An antibody Fv against ribosomal protein bS18

A tryptophan sits in a loop of our target, right beside a tyrosine, with charged residues on either side. The target is the small ribosomal subunit protein bS18 from a Candidatus Levybacteria bacterium, and our binder is an antibody Fv. Nothing here has been tested at the bench: the structures and all effects on binding are computed.

The target sequence: MKKKQFKRPARKISVPKECYFCKEEKEPWYSDVASLQKFVTDRGKIVGRLRNGLCARHQRRLTFAIKHARIIALMPYTQRD

The starting design: VH: EVQLVESGGGLVQPKGSLKLSCAASGFKFSSNFMNWVRQAPGKGLEWVARIENKSNNYVTYYADSVKDRFTISRDDSQSMLYLQMNNLKTEDTAMYYCVRNAFEYWGQGTSVTVSS VL: DIQMTQSPASLSASVGETVTITCRASGNIGNMLAWFQQKQGKSPQLLVYNAFMDIDGVPSRFSGSGSGTQYSLKINSLQPEDFGSYYCQHQSINTETFGGGTKLEIK

Numbering runs sequentially along each chain. Antibody residues are marked heavy or light, and unmarked residues belong to the target. At the outset, both chains pack against that tryptophan, Trp29. The heavy chain also reaches Glu24 and Asp32, while the light chain covers Tyr30 and a helical face running from Arg57 to Ile72. Each step is compared with the baseline, the best design up to that point.

Step 1. Heavy A102I with light G30N scores above the starting design. In CDR-H3, alanine packs only on Trp29, whereas the larger isoleucine also reaches Glu27. In CDR-L1, asparagine rests against Ile71, which glycine hardly reaches. Both plausibly fill spare room, although heavy Asn101 and Glu104 leave Trp29. We carry both mutations forward.

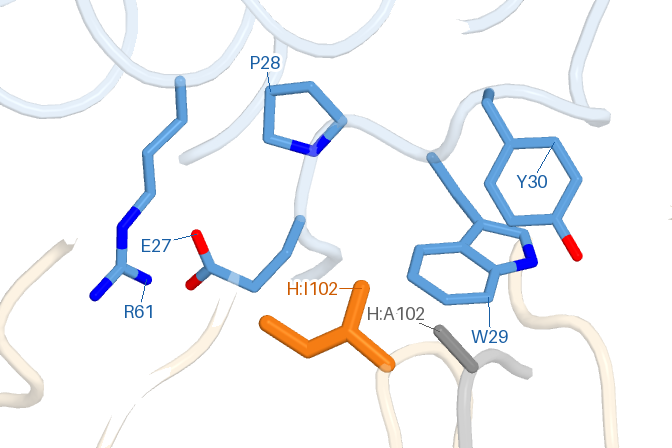
Heavy A102I near Glu27 and Trp29, with the old side chain gray, the new one orange and target residues blue. These views use one predicted model apiece and draw its polar contacts as dashes; some don't hold up in repeat predictions, and the text doesn't count them.

Step 2. With heavy E104D and light Q91R, S92G and I93L, computed binding goes up sharply. In CDR-L3, light Arg91 still packs on Trp29 but trades a backbone hydrogen bond with His68 for one with Tyr30. Light Gly92 keeps such a bond to Tyr30, and light Leu93 adds one while giving up Ile72. Heavy Asp104 has no stable contact. A closer fit around Tyr30 may explain the gain, and all four enter the baseline.

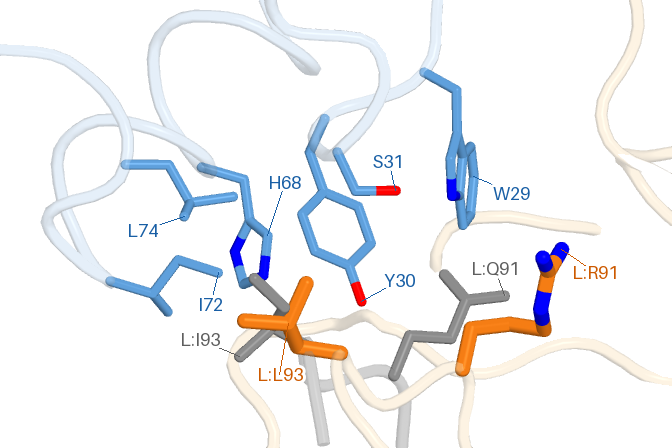
Light I93L and Q91R with Trp29, Tyr30, His68, Ile72 and Leu74.

Step 3. Light Y49K, N50I, I55W and R91V are together predicted to be strongly deleterious. Light Tyr49, a framework residue, packs on Trp29 and Arg61 and hydrogen-bonds to the latter; lysine does none of this and may be repelled by the arginine. Light Ile50 drops the Phe64 contact, and light Trp55 finds no partner. Light Val91 packs on both loop aromatics but loses its backbone bond to Tyr30. The baseline stays.

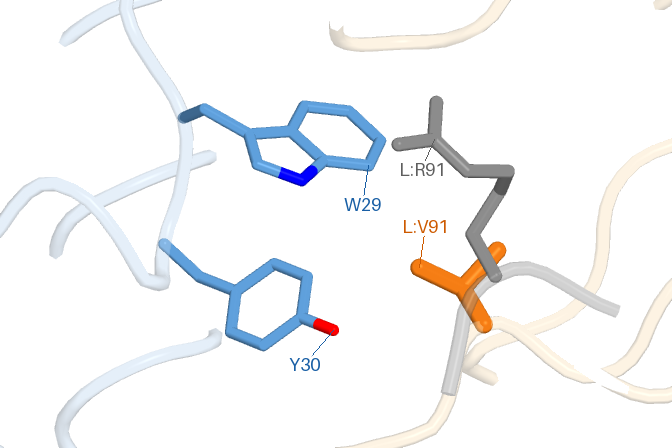
Light R91V beside Trp29 and Tyr30.

Step 4. Heavy S30R and N101G with light N94Y score far below the baseline. Heavy 30 and light 94 make no lasting contact before or after. The direct loss is at heavy 101, where asparagine packs on Trp29 and glycine has no side chain to offer. Light Met32 also leaves Phe64, so the disturbance seems to spread.

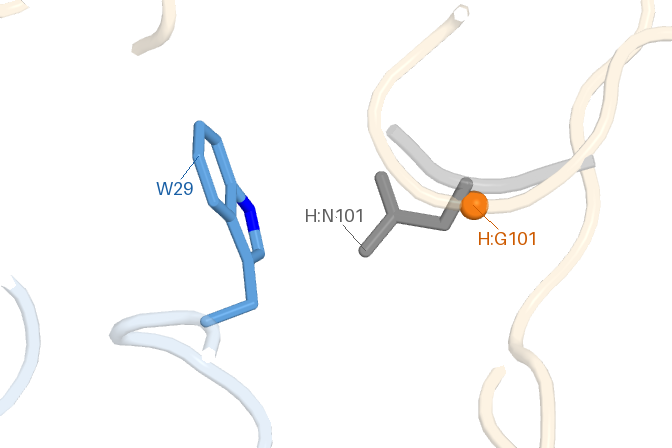
Heavy N101G next to Trp29.

Step 5. For heavy N53D with heavy N101G, predicted affinity is much lower. In CDR-H2, asparagine only grazes Lys26 and Asp32; aspartate forms a salt bridge with the first but sits near the like charge of the second. Heavy Gly101 again gives up packing on Trp29, as does light Tyr49. We cannot divide the cost between the two mutations.

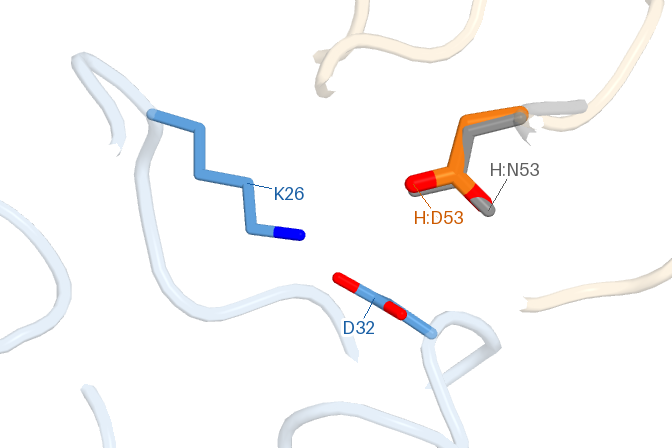
Heavy N53D with Lys26 and Asp32.

Step 6. Pair heavy N101G with heavy F103H, and the modelled interface deteriorates. Neither residue at heavy 103 holds a contact, and glycine once more loses Trp29. As the mutation shared by these three steps, N101G is our natural suspect, perhaps because it loosens CDR-H3, though we never see it alone.

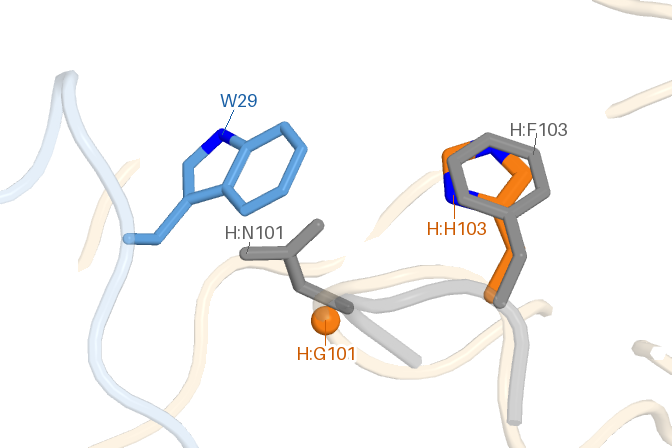
Heavy N101G and F103H, shown with Trp29.

Step 7. Heavy N101Y and light M32K score far below the baseline. The variant cannot be placed on the target with confidence, so we have only the old contacts to go on. Heavy Asn101 lies against Trp29, where tyrosine may be too bulky. Light Met32 sits among Tyr30, Phe64 and His68, a setting likely to suit a flexible hydrophobic chain better than a charge.

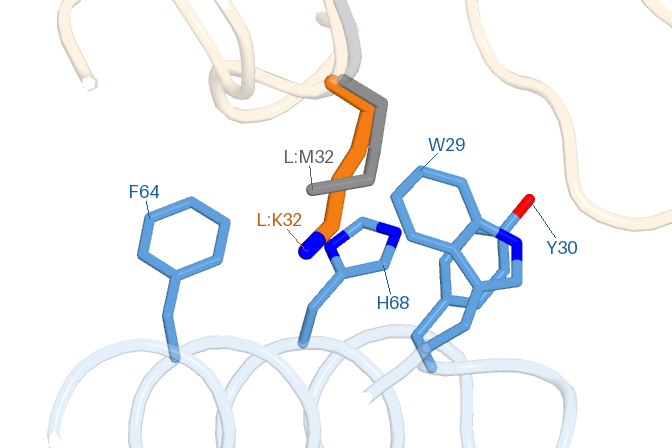
Light M32K, laid onto the earlier design's pose, with Tyr30, Phe64 and His68.

Step 8. Computed binding goes down with light I55V, R91P and L93F. Proline preserves the contacts of light 91, and light 55 is marginal either way. Light Phe93, however, packs only on Ile72, losing leucine's hold on Tyr30 and Leu74. The rigid ring may fit poorly, or the proline may reshape the loop.

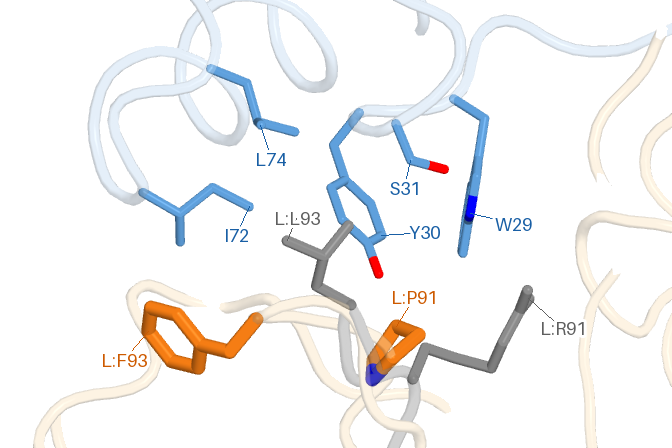
Light L93F and R91P with Trp29, Tyr30, Ile72 and Leu74.

Step 9. Heavy S31G with light N30G and I55L is predicted to be strongly deleterious. In CDR-H1, glycine keeps the backbone bond to Lys26 but loses serine's packing there and its hydrogen bond to Glu24. Light Gly30 lets go of His68, while light 55 still just brushes Arg61. Stripping side chains from both edges of the site probably accounts for the drop.

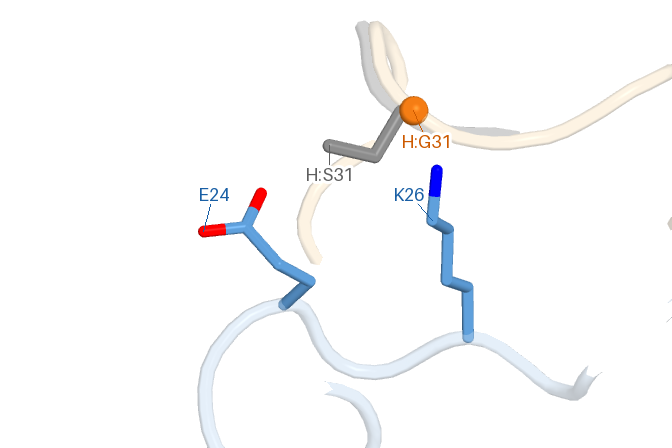
Heavy S31G with Glu24 and Lys26.

Step 10. With heavy N53D and F103H plus light T95S, the modelled interface improves. Heavy Asp53 again turns a glancing contact into a salt bridge with Lys26, despite nearby Asp32, and light Asp54 gains one with Arg61. The other two positions stay off the target. Both heavy mutations appeared earlier alongside N101G, which deepens our suspicion of that glycine. These three join the baseline.

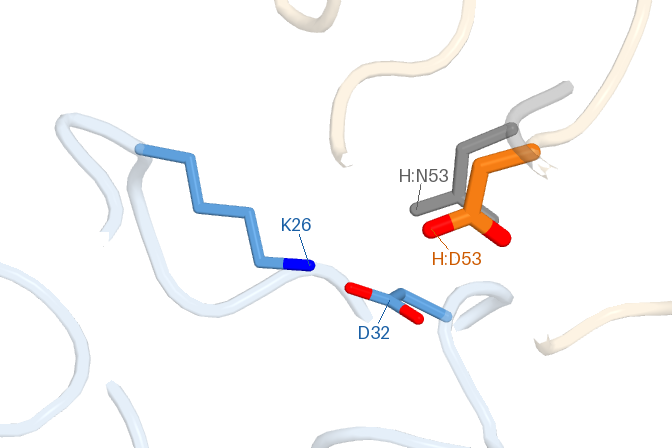
Heavy N53D beside Lys26 and Asp32.

Step 11. Predicted affinity is lower for heavy G26R with light N50V and L93W. Heavy 26 remains at the fringe of Glu25. Light Val50 loses asparagine's packing on Phe64. In this baseline, light Leu93 spans Tyr30, Ile72 and Leu74, and tryptophan keeps the first two but misses Leu74. Extra bulk apparently buys no extra coverage.

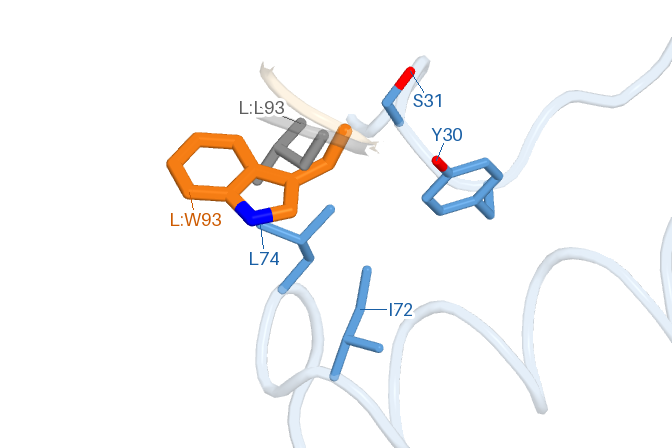
Light L93W with Tyr30, Ile72 and Leu74.

Step 12. Heavy S55T with light R91Q and G92S scores below the baseline. Heavy 55 only skims Ala34 in either form, and the light mutations restore starting residues. Light Gln91 keeps Trp29 but lacks the backbone bond to Tyr30; light Ser92 keeps its own, and light Leu93 slips off Ile72. This suggests that the arginine and glycine pair helps to seat the loop.

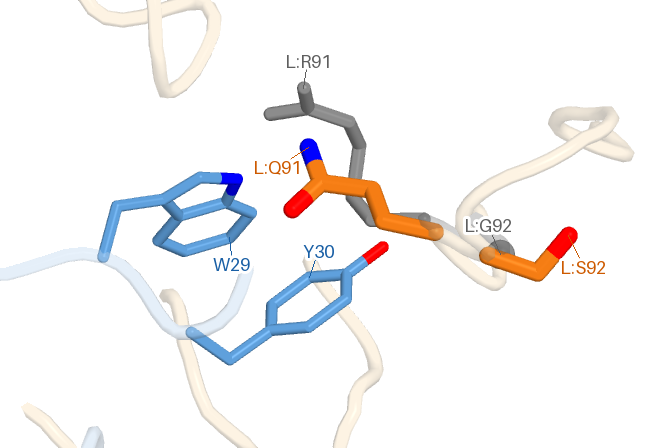
Light R91Q and G92S beside Trp29 and Tyr30.

Step 13. Under heavy F33W and N101E with light N31R, computed binding falls steeply. Heavy Trp33 keeps phenylalanine's partners, Trp29, Ser31 and Asp32. Heavy 101, by now only grazing Lys26, gains a salt bridge there but brings negative charge near Asp32. Light Arg31 firms up a faint contact with Phe64. Meanwhile, heavy Asn56 loses its packing on Asp32 and its bonds to the Val33 and Ala34 backbone, which may outweigh those gains.

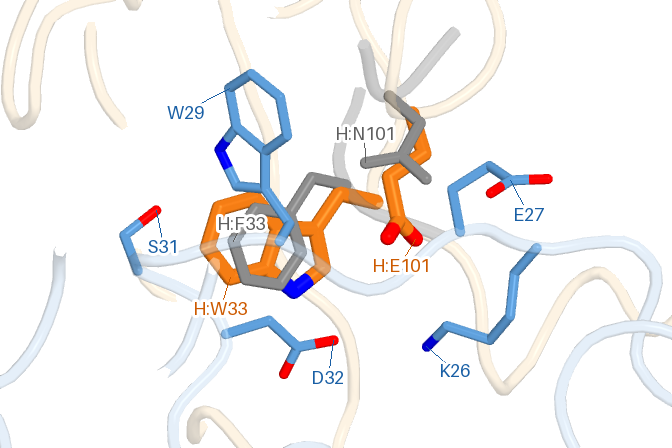
Heavy F33W and N101E with Lys26, Trp29, Ser31 and Asp32.

Step 14. The modelled interface deteriorates with heavy S31G and R100I plus light L93K. Glycine again forfeits the hydrogen bond to Glu24, and heavy 100 loses a faint touch on Glu25. Light Lys93 retains Leu74 and the backbone bond, but no longer packs on Tyr30 or Ile72. A charged tip is probably a poor match for this hydrophobic patch.

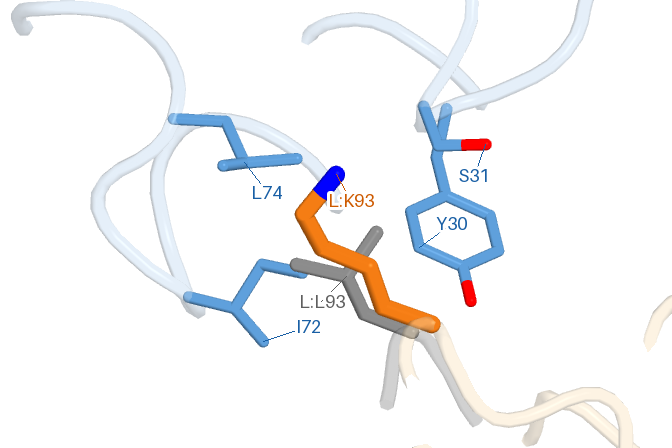
Light L93K with Tyr30, Ile72 and Leu74.

Step 15. Light F52I and G92R give a much lower predicted affinity. In CDR-L2, isoleucine loses the contact that phenylalanine makes with Phe64. Light Arg92 gives up glycine's backbone bond and only brushes Tyr30 and Ile72, perhaps for lack of room. Polar links from light Tyr49 and Asp54 to Arg61 disappear too.

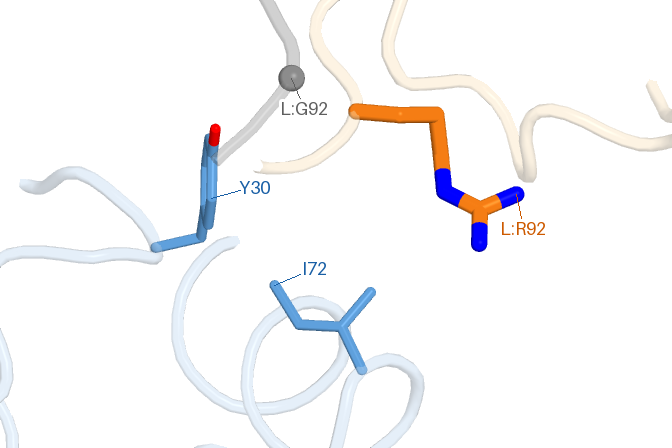
Light G92R near Tyr30 and Ile72.

Step 16. Light Y49E, F52I and G92S score far below the baseline. Light Glu49 forms a salt bridge with Arg61, but sacrifices tyrosine's packing on Trp29 and Arg61 and its hydrogen bond to Glu27; light Asp54 loses its own bridge. Light Ile52 does reach Phe64 this time. Light Ser92 keeps its bond to Tyr30, though light Arg91 does not. Charge seems a poor substitute for the tyrosine ring.

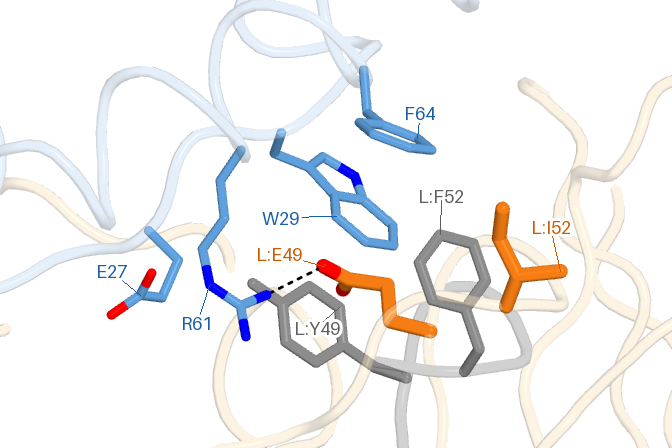
Light Y49E and F52I with Glu27, Trp29, Arg61 and Phe64.

Step 17. Heavy D53E with light N31A and N50G is predicted to be strongly deleterious. Glutamate keeps both the Lys26 bridge and the proximity to Asp32, and light 31 stays peripheral. Light Gly50 largely loses Phe64. Elsewhere, heavy Phe33 leaves Ser31 and Asp32, possibly nudged by the longer acid, but the contacts do not settle which mutation matters most.

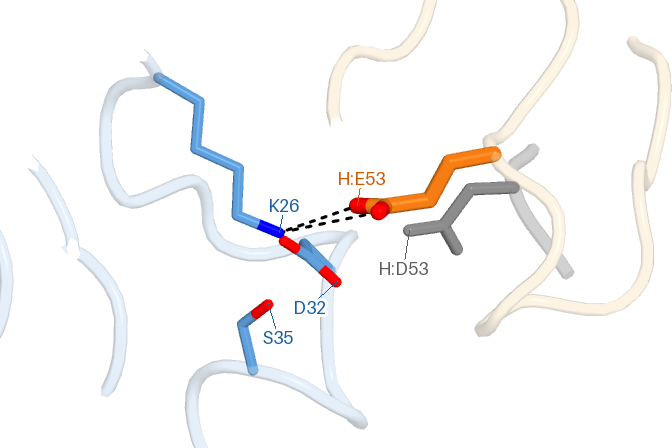
Heavy D53E with Lys26 and Asp32.

Our best design is therefore the baseline from step 10. It carries heavy N53D, A102I, F103H and E104D with light G30N, Q91R, S92G, I93L and T95S. It scores far above the start, and its modelled interface is a confident one.

The final design: VH: EVQLVESGGGLVQPKGSLKLSCAASGFKFSSNFMNWVRQAPGKGLEWVARIEDKSNNYVTYYADSVKDRFTISRDDSQSMLYLQMNNLKTEDTAMYYCVRNIHDYWGQGTSVTVSS VL: DIQMTQSPASLSASVGETVTITCRASGNINNMLAWFQQKQGKSPQLLVYNAFMDIDGVPSRFSGSGSGTQYSLKINSLQPEDFGSYYCQHRGLNSETFGGGTKLEIK

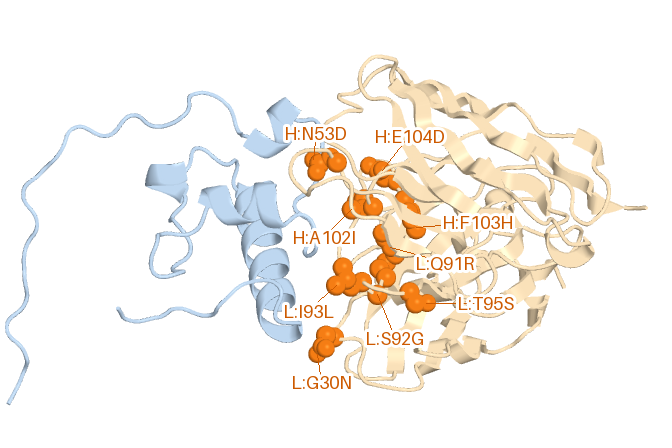
The whole final complex, with the target pale blue, the binder pale orange and side chains that differ from the start as orange spheres.

So what does this target want? Since mutations always come in groups, each preference is an inference. Around Trp29, the predictions favor hydrophobic and aromatic packing from heavy Ile102, heavy Phe33 and light Tyr49, with asparagine kept at heavy 101. Along Tyr30, they favor backbone hydrogen bonds from light Arg91, Gly92 and Leu93, the leucine also covering Ile72 and Leu74. Phe64 and His68 are served by light Met32, Phe52 and Met53, with compact asparagines at light 30 and 50.

The rim calls for polar partners: heavy Lys28 and Ser31 for Glu24, heavy Asp53 for Lys26, heavy Asn56 for Asp32 and the adjoining backbone, and light Asp54 and Asp56 for Arg61 and Arg57.

The predictions argue against trimming contacting side chains to glycine, placing charges at light 32, 49 or 93, and adding bulk at light 92 or 93. They favor a new salt bridge only when the surrounding packing and hydrogen bonds largely survive.